A phenylalanine on one helix of the target offered a broad, greasy surface in a site otherwise rich in charged side chains. The target was a DNA-binding MarR family transcriptional regulator from Bacillota, and the binder was a nanobody, numbered here sequentially along its chain. Every structure and every verdict on binding came from computation rather than measurement.

Target sequence: MNSSQAILLSHIYQSIEEHIEINRKYLEKTMALSGPSVTNLLNGLEKSGFITRSSNPDDGRNLRIDLTAKAKQFLSERSDAFSKSEELITQGMSDAEKAMFASLLTRAFENVEKQPPK

Starting nanobody: QVQLQESGGGLVQPGGSLRLSCSASGSVFSIYTYGWYRQALGKQRELVANIYPNGVTRYIDSVKGRFTISRDNAKNMVYLQMNSLKPEDTAVYFCNAALFFGGRPLEKYRYWGQGTQVTVSS

This is the structural model for those sequences.
Amino acid sequence: MNSSQAILLSHIYQSIEEHIEINRKYLEKTMALSGPSVTNLLNGLEKSGFITRSSNPDDGRNLRIDLTAKAKQFLSERSDAFSKSEELITQGMSDAEKAMFASLLTRAFENVEKQPPK
Amino acid sequence: QVQLQESGGGLVQPGGSLRLSCSASGSVFSIYTYGWYRQALGKQRELVANIYPNGVTRYIDSVKGRFTISRDNAKNMVYLQMNSLKPEDTAVYFCNAALFFGGRPLEKYRYWGQGTQVTVSS
Repeated sequence: MNSSQAILLSHIYQSIEEHIEINRKYLEKTMALSGPSVTNLLNGLEKSGFITRSSNPDDGRNLRIDLTAKAKQFLSERSDAFSKSEELITQGMSDAEKAMFASLLTRAFENVEKQPPK
Repeated sequence: QVQLQESGGGLVQPGGSLRLSCSASGSVFSIYTYGWYRQALGKQRELVANIYPNGVTRYIDSVKGRFTISRDNAKNMVYLQMNSLKPEDTAVYFCNAALFFGGRPLEKYRYWGQGTQVTVSS
């Protein structure tokens, strides 16, 4: 599981939790990835047993994706580890400082994810 | 801490329009994802729309084409334009701010307004 796959899986999870259909153009824009790159990540997630897919005969632009138990466990463990690390790193920061730190970390990860593969 | 205050709710006939406003203060406006949620009587709160810092919007299916979420970073305002209102849109509407990381909201950086009532009735 690479970082781009984990981020894509998190987007899938959040879309399911919010009852929003997963739209391919949304994933391309929010992750700054090409359509083929999104397809490759989805294929990898399915092959590794994190998702299952089915066709959407009514709208080919929306994806019918389900999370497996393996995916739900992975996301739970990742969330717990992130929360604990953030608490330790941000001790003594105000609420405003913690929010800015989290925002800057998001930007840093996005800059790394925009690098060409390999 | 983000403080959110909604306004613009009211009573409207089916087919009518309303514009909800949300004023945000207390932190850097531009880093948050803003959203509107609604809660009908006896139901769970549900997402209506989100607008992310990069300008991307998402809507639940039942409001697509009728509702438009927007943000004005210069005025620290979030809006929900609601057109073609239906009785099933009747609910308390809540403004929400959340910091997203890795595609998921960080719940400790999620904030809610007190809500504004929208009633669609003839």

The first mutant combined R to L at position 58, in CDR2, with F to I at position 101, in CDR3. Set against the starting design, its predicted binding was inferior. Binder R58 had hydrogen-bonded to target S15 and the backbone of E21 while lying against I20 and Y26. Binder F101 had nestled among target F82, L105, T106 and F109. The mutant had no reliable pose, so losing either the polar tip or the ring could have been responsible.

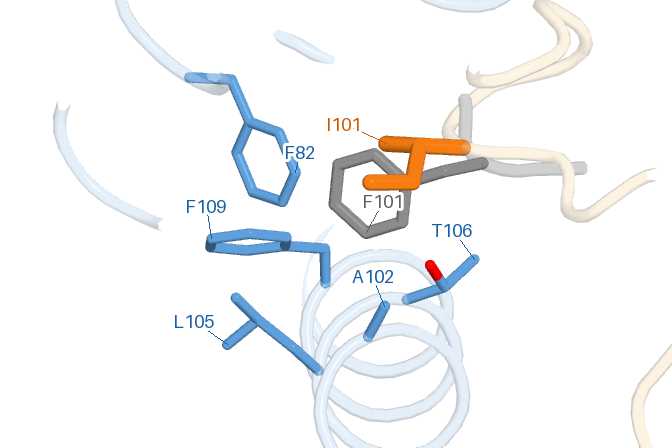
F to I at position 101 near target F82, L105, T106 and F109, with the old side chain gray, the new one orange and target residues blue. Here and below, any dashes link polar atoms that lie close in one sampled model; the text counts only contacts that most of the models share.

Next came F to Y at position 100 and Y to Q at position 109, both in CDR3. The predicted result was a setback. Binder F100 had rested on target Q14, while binder Y109 had hydrogen-bonded to target E86 and covered K98 and A99. Glutamine can donate a hydrogen bond but lacks a broad ring, a possible cost, although the model could not place this mutant with confidence.

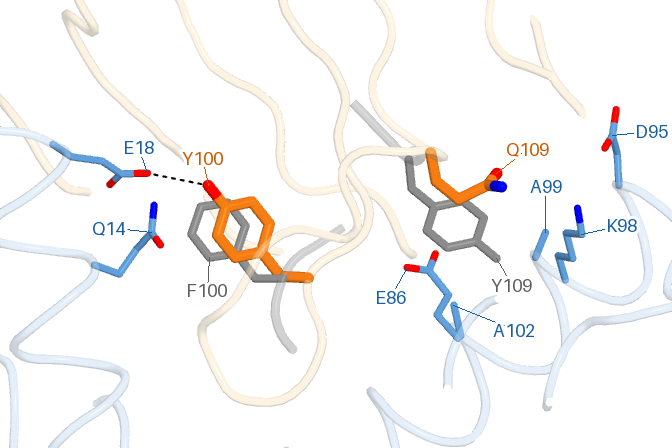
Y to Q at position 109 and F to Y at position 100, with target Q14, E86, K98 and A99.

With F to M at position 100 and L to W at position 106, predicted affinity fell. Binder L106 had leaned on target F82, where a bulky tryptophan may not have fitted. No dependable pose emerged to test that idea or separate the substitutions.

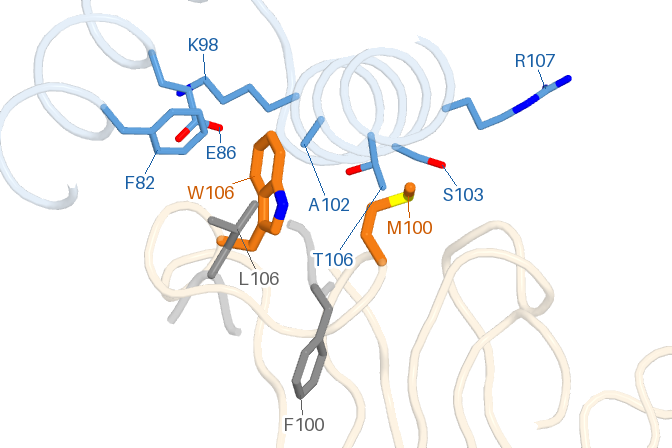
L to W at position 106 and F to M at position 100, overlaid on the earlier pose with target F82 and E86.

Relative to the running best, I to A at position 31 with P to I at position 105 was predicted to bind better. In CDR1, isoleucine had touched target A99 and S103, whereas alanine only grazed S103. In CDR3, I105 kept proline's contact with target Q14 and added a backbone hydrogen bond to it. Binder Y52 also settled on target Y26, and binder R110 formed a salt bridge with target E18. The nanobody may have seated itself more closely, and both substitutions were carried forward.

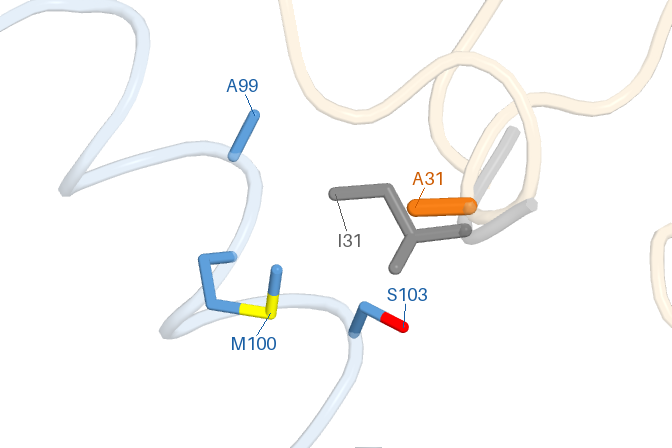
I to A at position 31, with target A99, M100 and S103.

The mutant with R to P at position 110 was set against the running best, and its predicted binding was far inferior. No trustworthy pose remained. Proline removed the charge that had paired with target E18 and may also have distorted the base of CDR3.

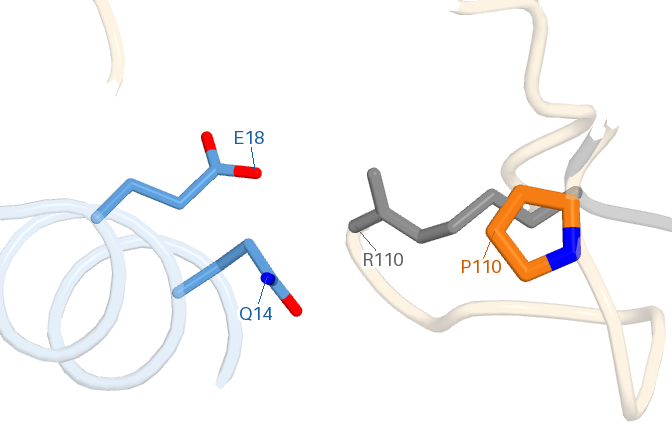
R to P at position 110, overlaid on the earlier pose with target Q14 and E18.

For V to L at position 28, the computed verdict was an improvement. Valine had touched target M100, while the longer leucine reached S103 and L104. Binder A31 and Y32 also closed onto target S103, although binder F100 left target Q14 and binder F101 left target L105. The extra reach apparently helped CDR1 lie along this helix, and the mutant became the running best.

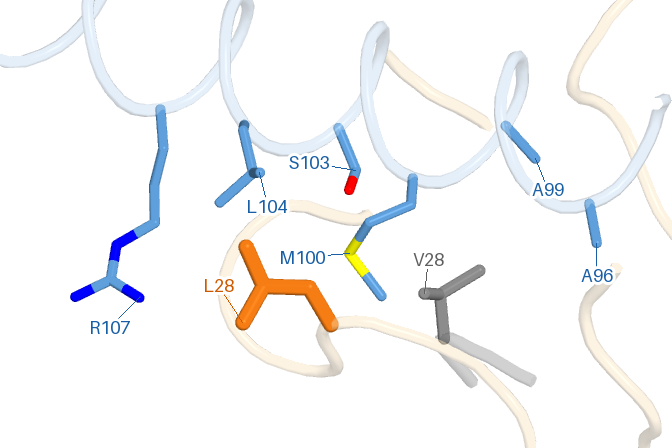
V to L at position 28, with target M100, S103 and L104.

When R to K at position 58 and I to T at position 105 went in, predicted affinity fell steeply, and the pose became uncertain. Lysine kept the charge but lacked arginine's flat, multi-donor tip for target S15 and the E21 backbone. Threonine offered less nonpolar surface to target Q14, so either could have mattered.

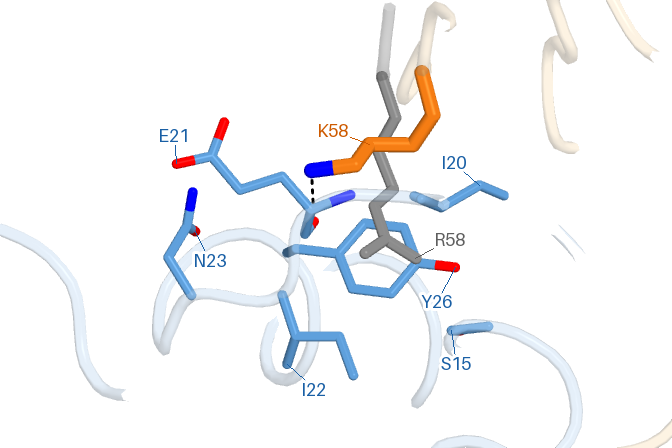
R to K at position 58, with target S15, I20, E21 and Y26.

Relative to the running best, Y to K at position 32 with R to P at position 58 was expected to bind far worse. The pair removed a ring from target S103 and the arginine's bonds to target S15 and E21, leaving no credible pose. Every replacement of binder R58 had fared poorly, which suggested that it mattered, though none was tested alone.

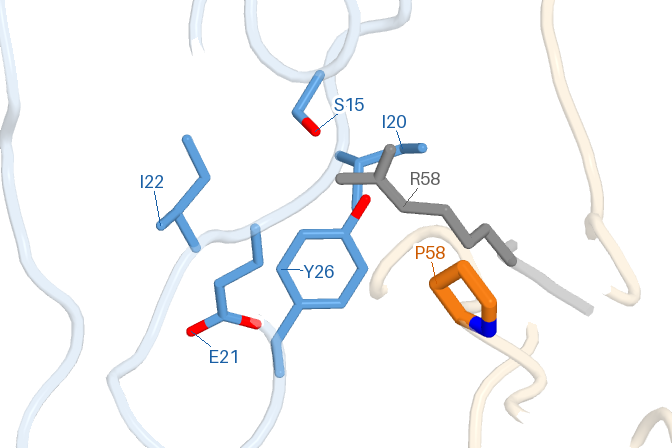
R to P at position 58, with target S15, I20, E21 and Y26.

The mutant with Y to D at position 109 showed far inferior predicted binding. Tyrosine had hydrogen-bonded to target E86 and lain over A99 and A102. No firm pose was found, but aspartate would likely have forfeited that cover and put a negative charge beside the glutamate.

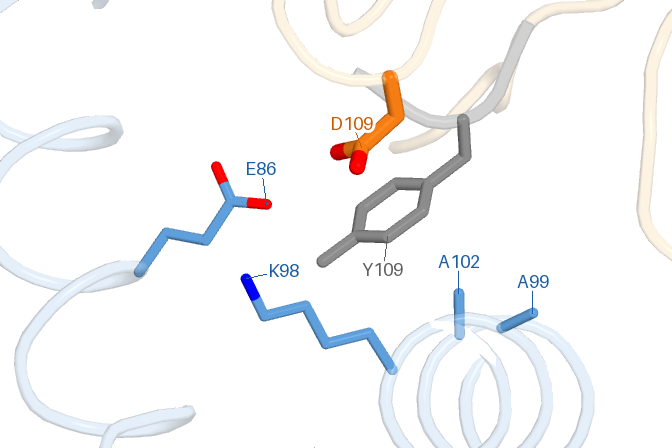
Y to D at position 109, with target E86, K98, A99 and A102.

For F to L at position 100 with G to Q at position 102, the prediction was an improvement. Phenylalanine had by then been resting on target H11, which leucine merely brushed. Glycine's backbone hydrogen bond to target S10 gave way to glutamine packing against target I7. Binder F101 regained target L105 and binder L106 regained target F82, while binder L28 left target S103. A better-seated CDR3 was a plausible cause, with neither substitution isolated. Both were kept.

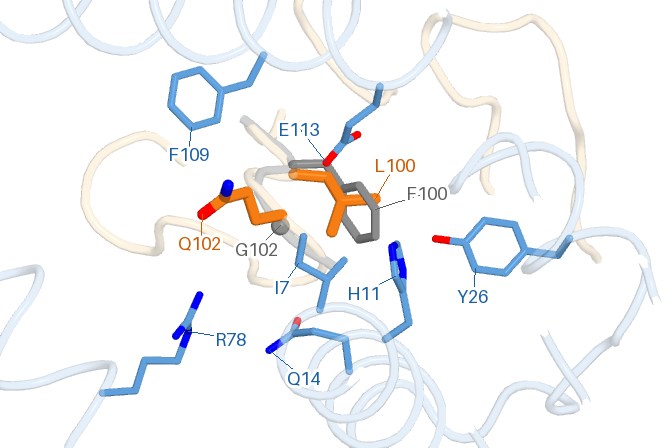
G to Q at position 102 and F to L at position 100, with target I7, H11 and Q14.

With L to Y at position 100 and R to H at position 104, modelled affinity fell. Tyrosine lay against target Q14 and hydrogen-bonded to E18. Histidine relieved the arginine's like-charge approach to target R78 but only skimmed S10 and Q14. These looked like gains, yet binder R110 lost its salt bridge with target E18, perhaps a poor trade.

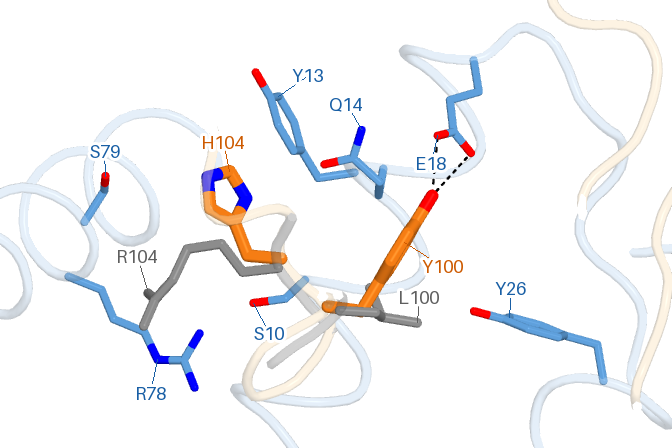
R to H at position 104 and L to Y at position 100, with target Q14, E18 and R78.

Relative to the running best, L to V at position 99 was predicted to bind worse. This CDR3 leucine had spanned target A102, S103 and T106, whereas valine scarcely reached A99 and A102. Binder A31 and Y32 came off target S103, and the bridge from binder R110 to target E18 disappeared. Leucine's length probably helped hold the surrounding loops in register.

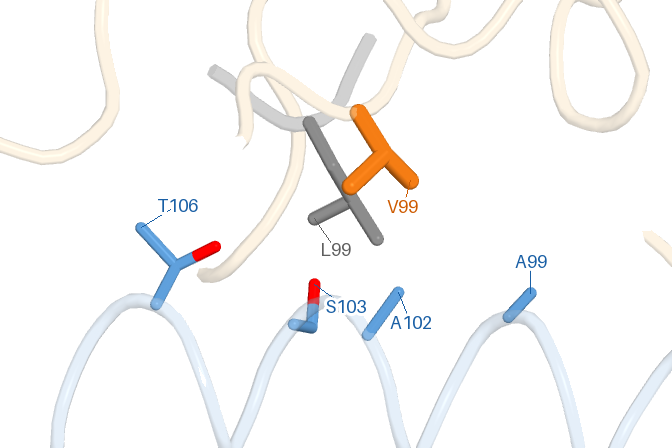
L to V at position 99, with target A99, A102, S103 and T106.

The mutant with G to N at position 103 had far inferior predicted binding and no convincing pose. Glycine had only lightly touched target I7, S10, H11 and Q14, so lost contacts explained little. The loop may have needed glycine's small size or backbone freedom there.

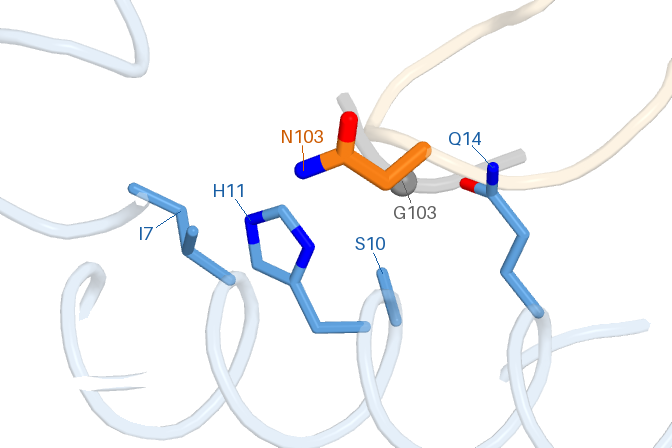
G to N at position 103, with target I7, S10, H11 and Q14.

For L to M at position 28 with K to Y at position 108, the computed result was a large setback. Leucine had been lying against target R107, while methionine just grazed S103. Tyrosine packed against and hydrogen-bonded to target K98, but lysine's salt bridge with target E86 was gone. Binder A31, Y32 and L99 also lost target S103. The new contacts seemingly could not offset these losses.

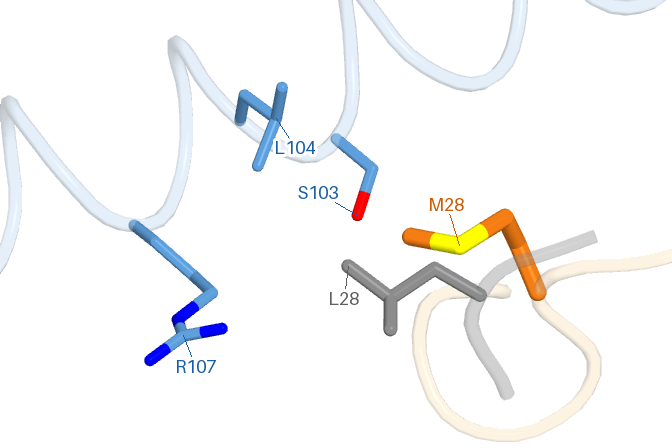
L to M at position 28, with target S103, L104 and R107.

When Y to W at position 52 and L to V at position 99 went in, predicted affinity dropped sharply. In CDR2, tryptophan kept the contact with target Y26 and added a hydrogen bond. Valine sat on target T106 and F109, away from A102 and S103, while binder A31 and Y32 shifted to target E110 and T106. This again suggested a slipped register, though tryptophan's share was unknown.

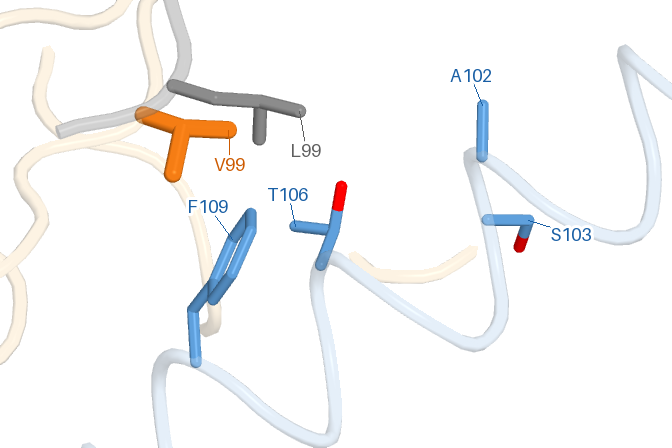
L to V at position 99, with target A102, S103, T106 and F109.

Relative to the running best, S to M at position 27 with Y to W at position 109 was expected to bind worse. Serine had been marginal against target M100 and S103, and methionine made no lasting contact. Tryptophan still covered target K98, A99 and A102 but lost E86. Together with the glutamine and aspartate mutants, this suggested that the position needed both ring and hydroxyl.

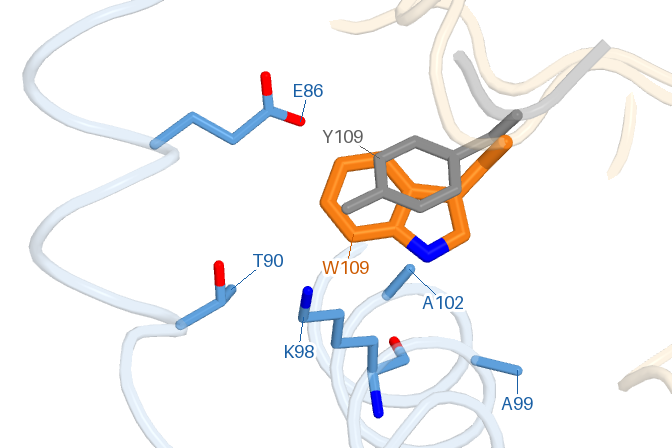
Y to W at position 109, with target E86, K98, A99 and A102.

The mutant with F to L at position 101 was indistinguishable from the running best in predicted binding. Leucine held target F82 and F109 while giving up L105 and T106, so a smaller hydrophobe apparently sufficed. The running best kept its phenylalanine.

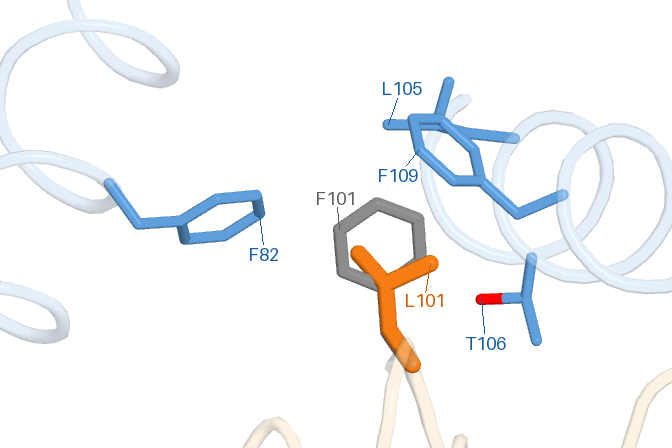
F to L at position 101, with target F82, L105, T106 and F109.

The best design overall carried V to L at position 28, I to A at position 31, F to L at position 100, G to Q at position 102 and P to I at position 105. Its interface was modelled with confidence, and it was predicted to bind far better than the start.

Final nanobody: QVQLQESGGGLVQPGGSLRLSCSASGSLFSAYTYGWYRQALGKQRELVANIYPNGVTRYIDSVKGRFTISRDNAKNMVYLQMNSLKPEDTAVYFCNAALLFQGRILEKYRYWGQGTQVTVSS

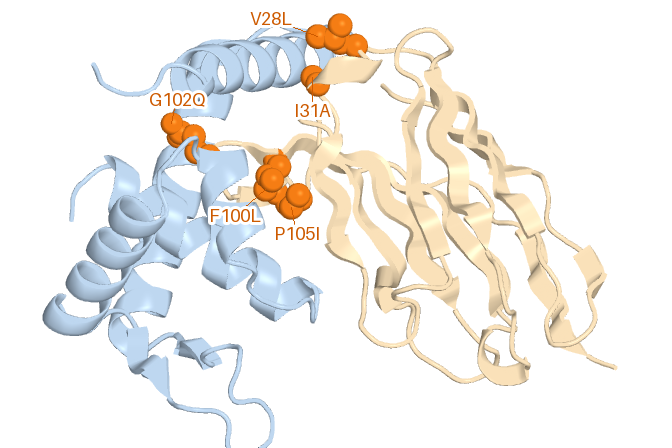
The final complex, with the target pale blue, the binder pale orange and the side chains that differ from the start as orange spheres.

The predictions favored a nonpolar center surrounded by specific polar contacts. That meant phenylalanine or leucine at binder position 101 against target F82 and F109, and leucines at binder positions 28 and 99 along the helix bearing target S103. Around these, they favored binder R110 for target E18, binder Y109 for target E86, and glycine at binder position 103. Evidence from paired substitutions alone supported binder R58 for target S15 and the E21 backbone, binder K108 for target E86, and the retained A31, L100, Q102 and I105. The predictions disfavored shortening binder L99, placing an acid beside target E86, and trading a salt bridge for new aromatic contacts.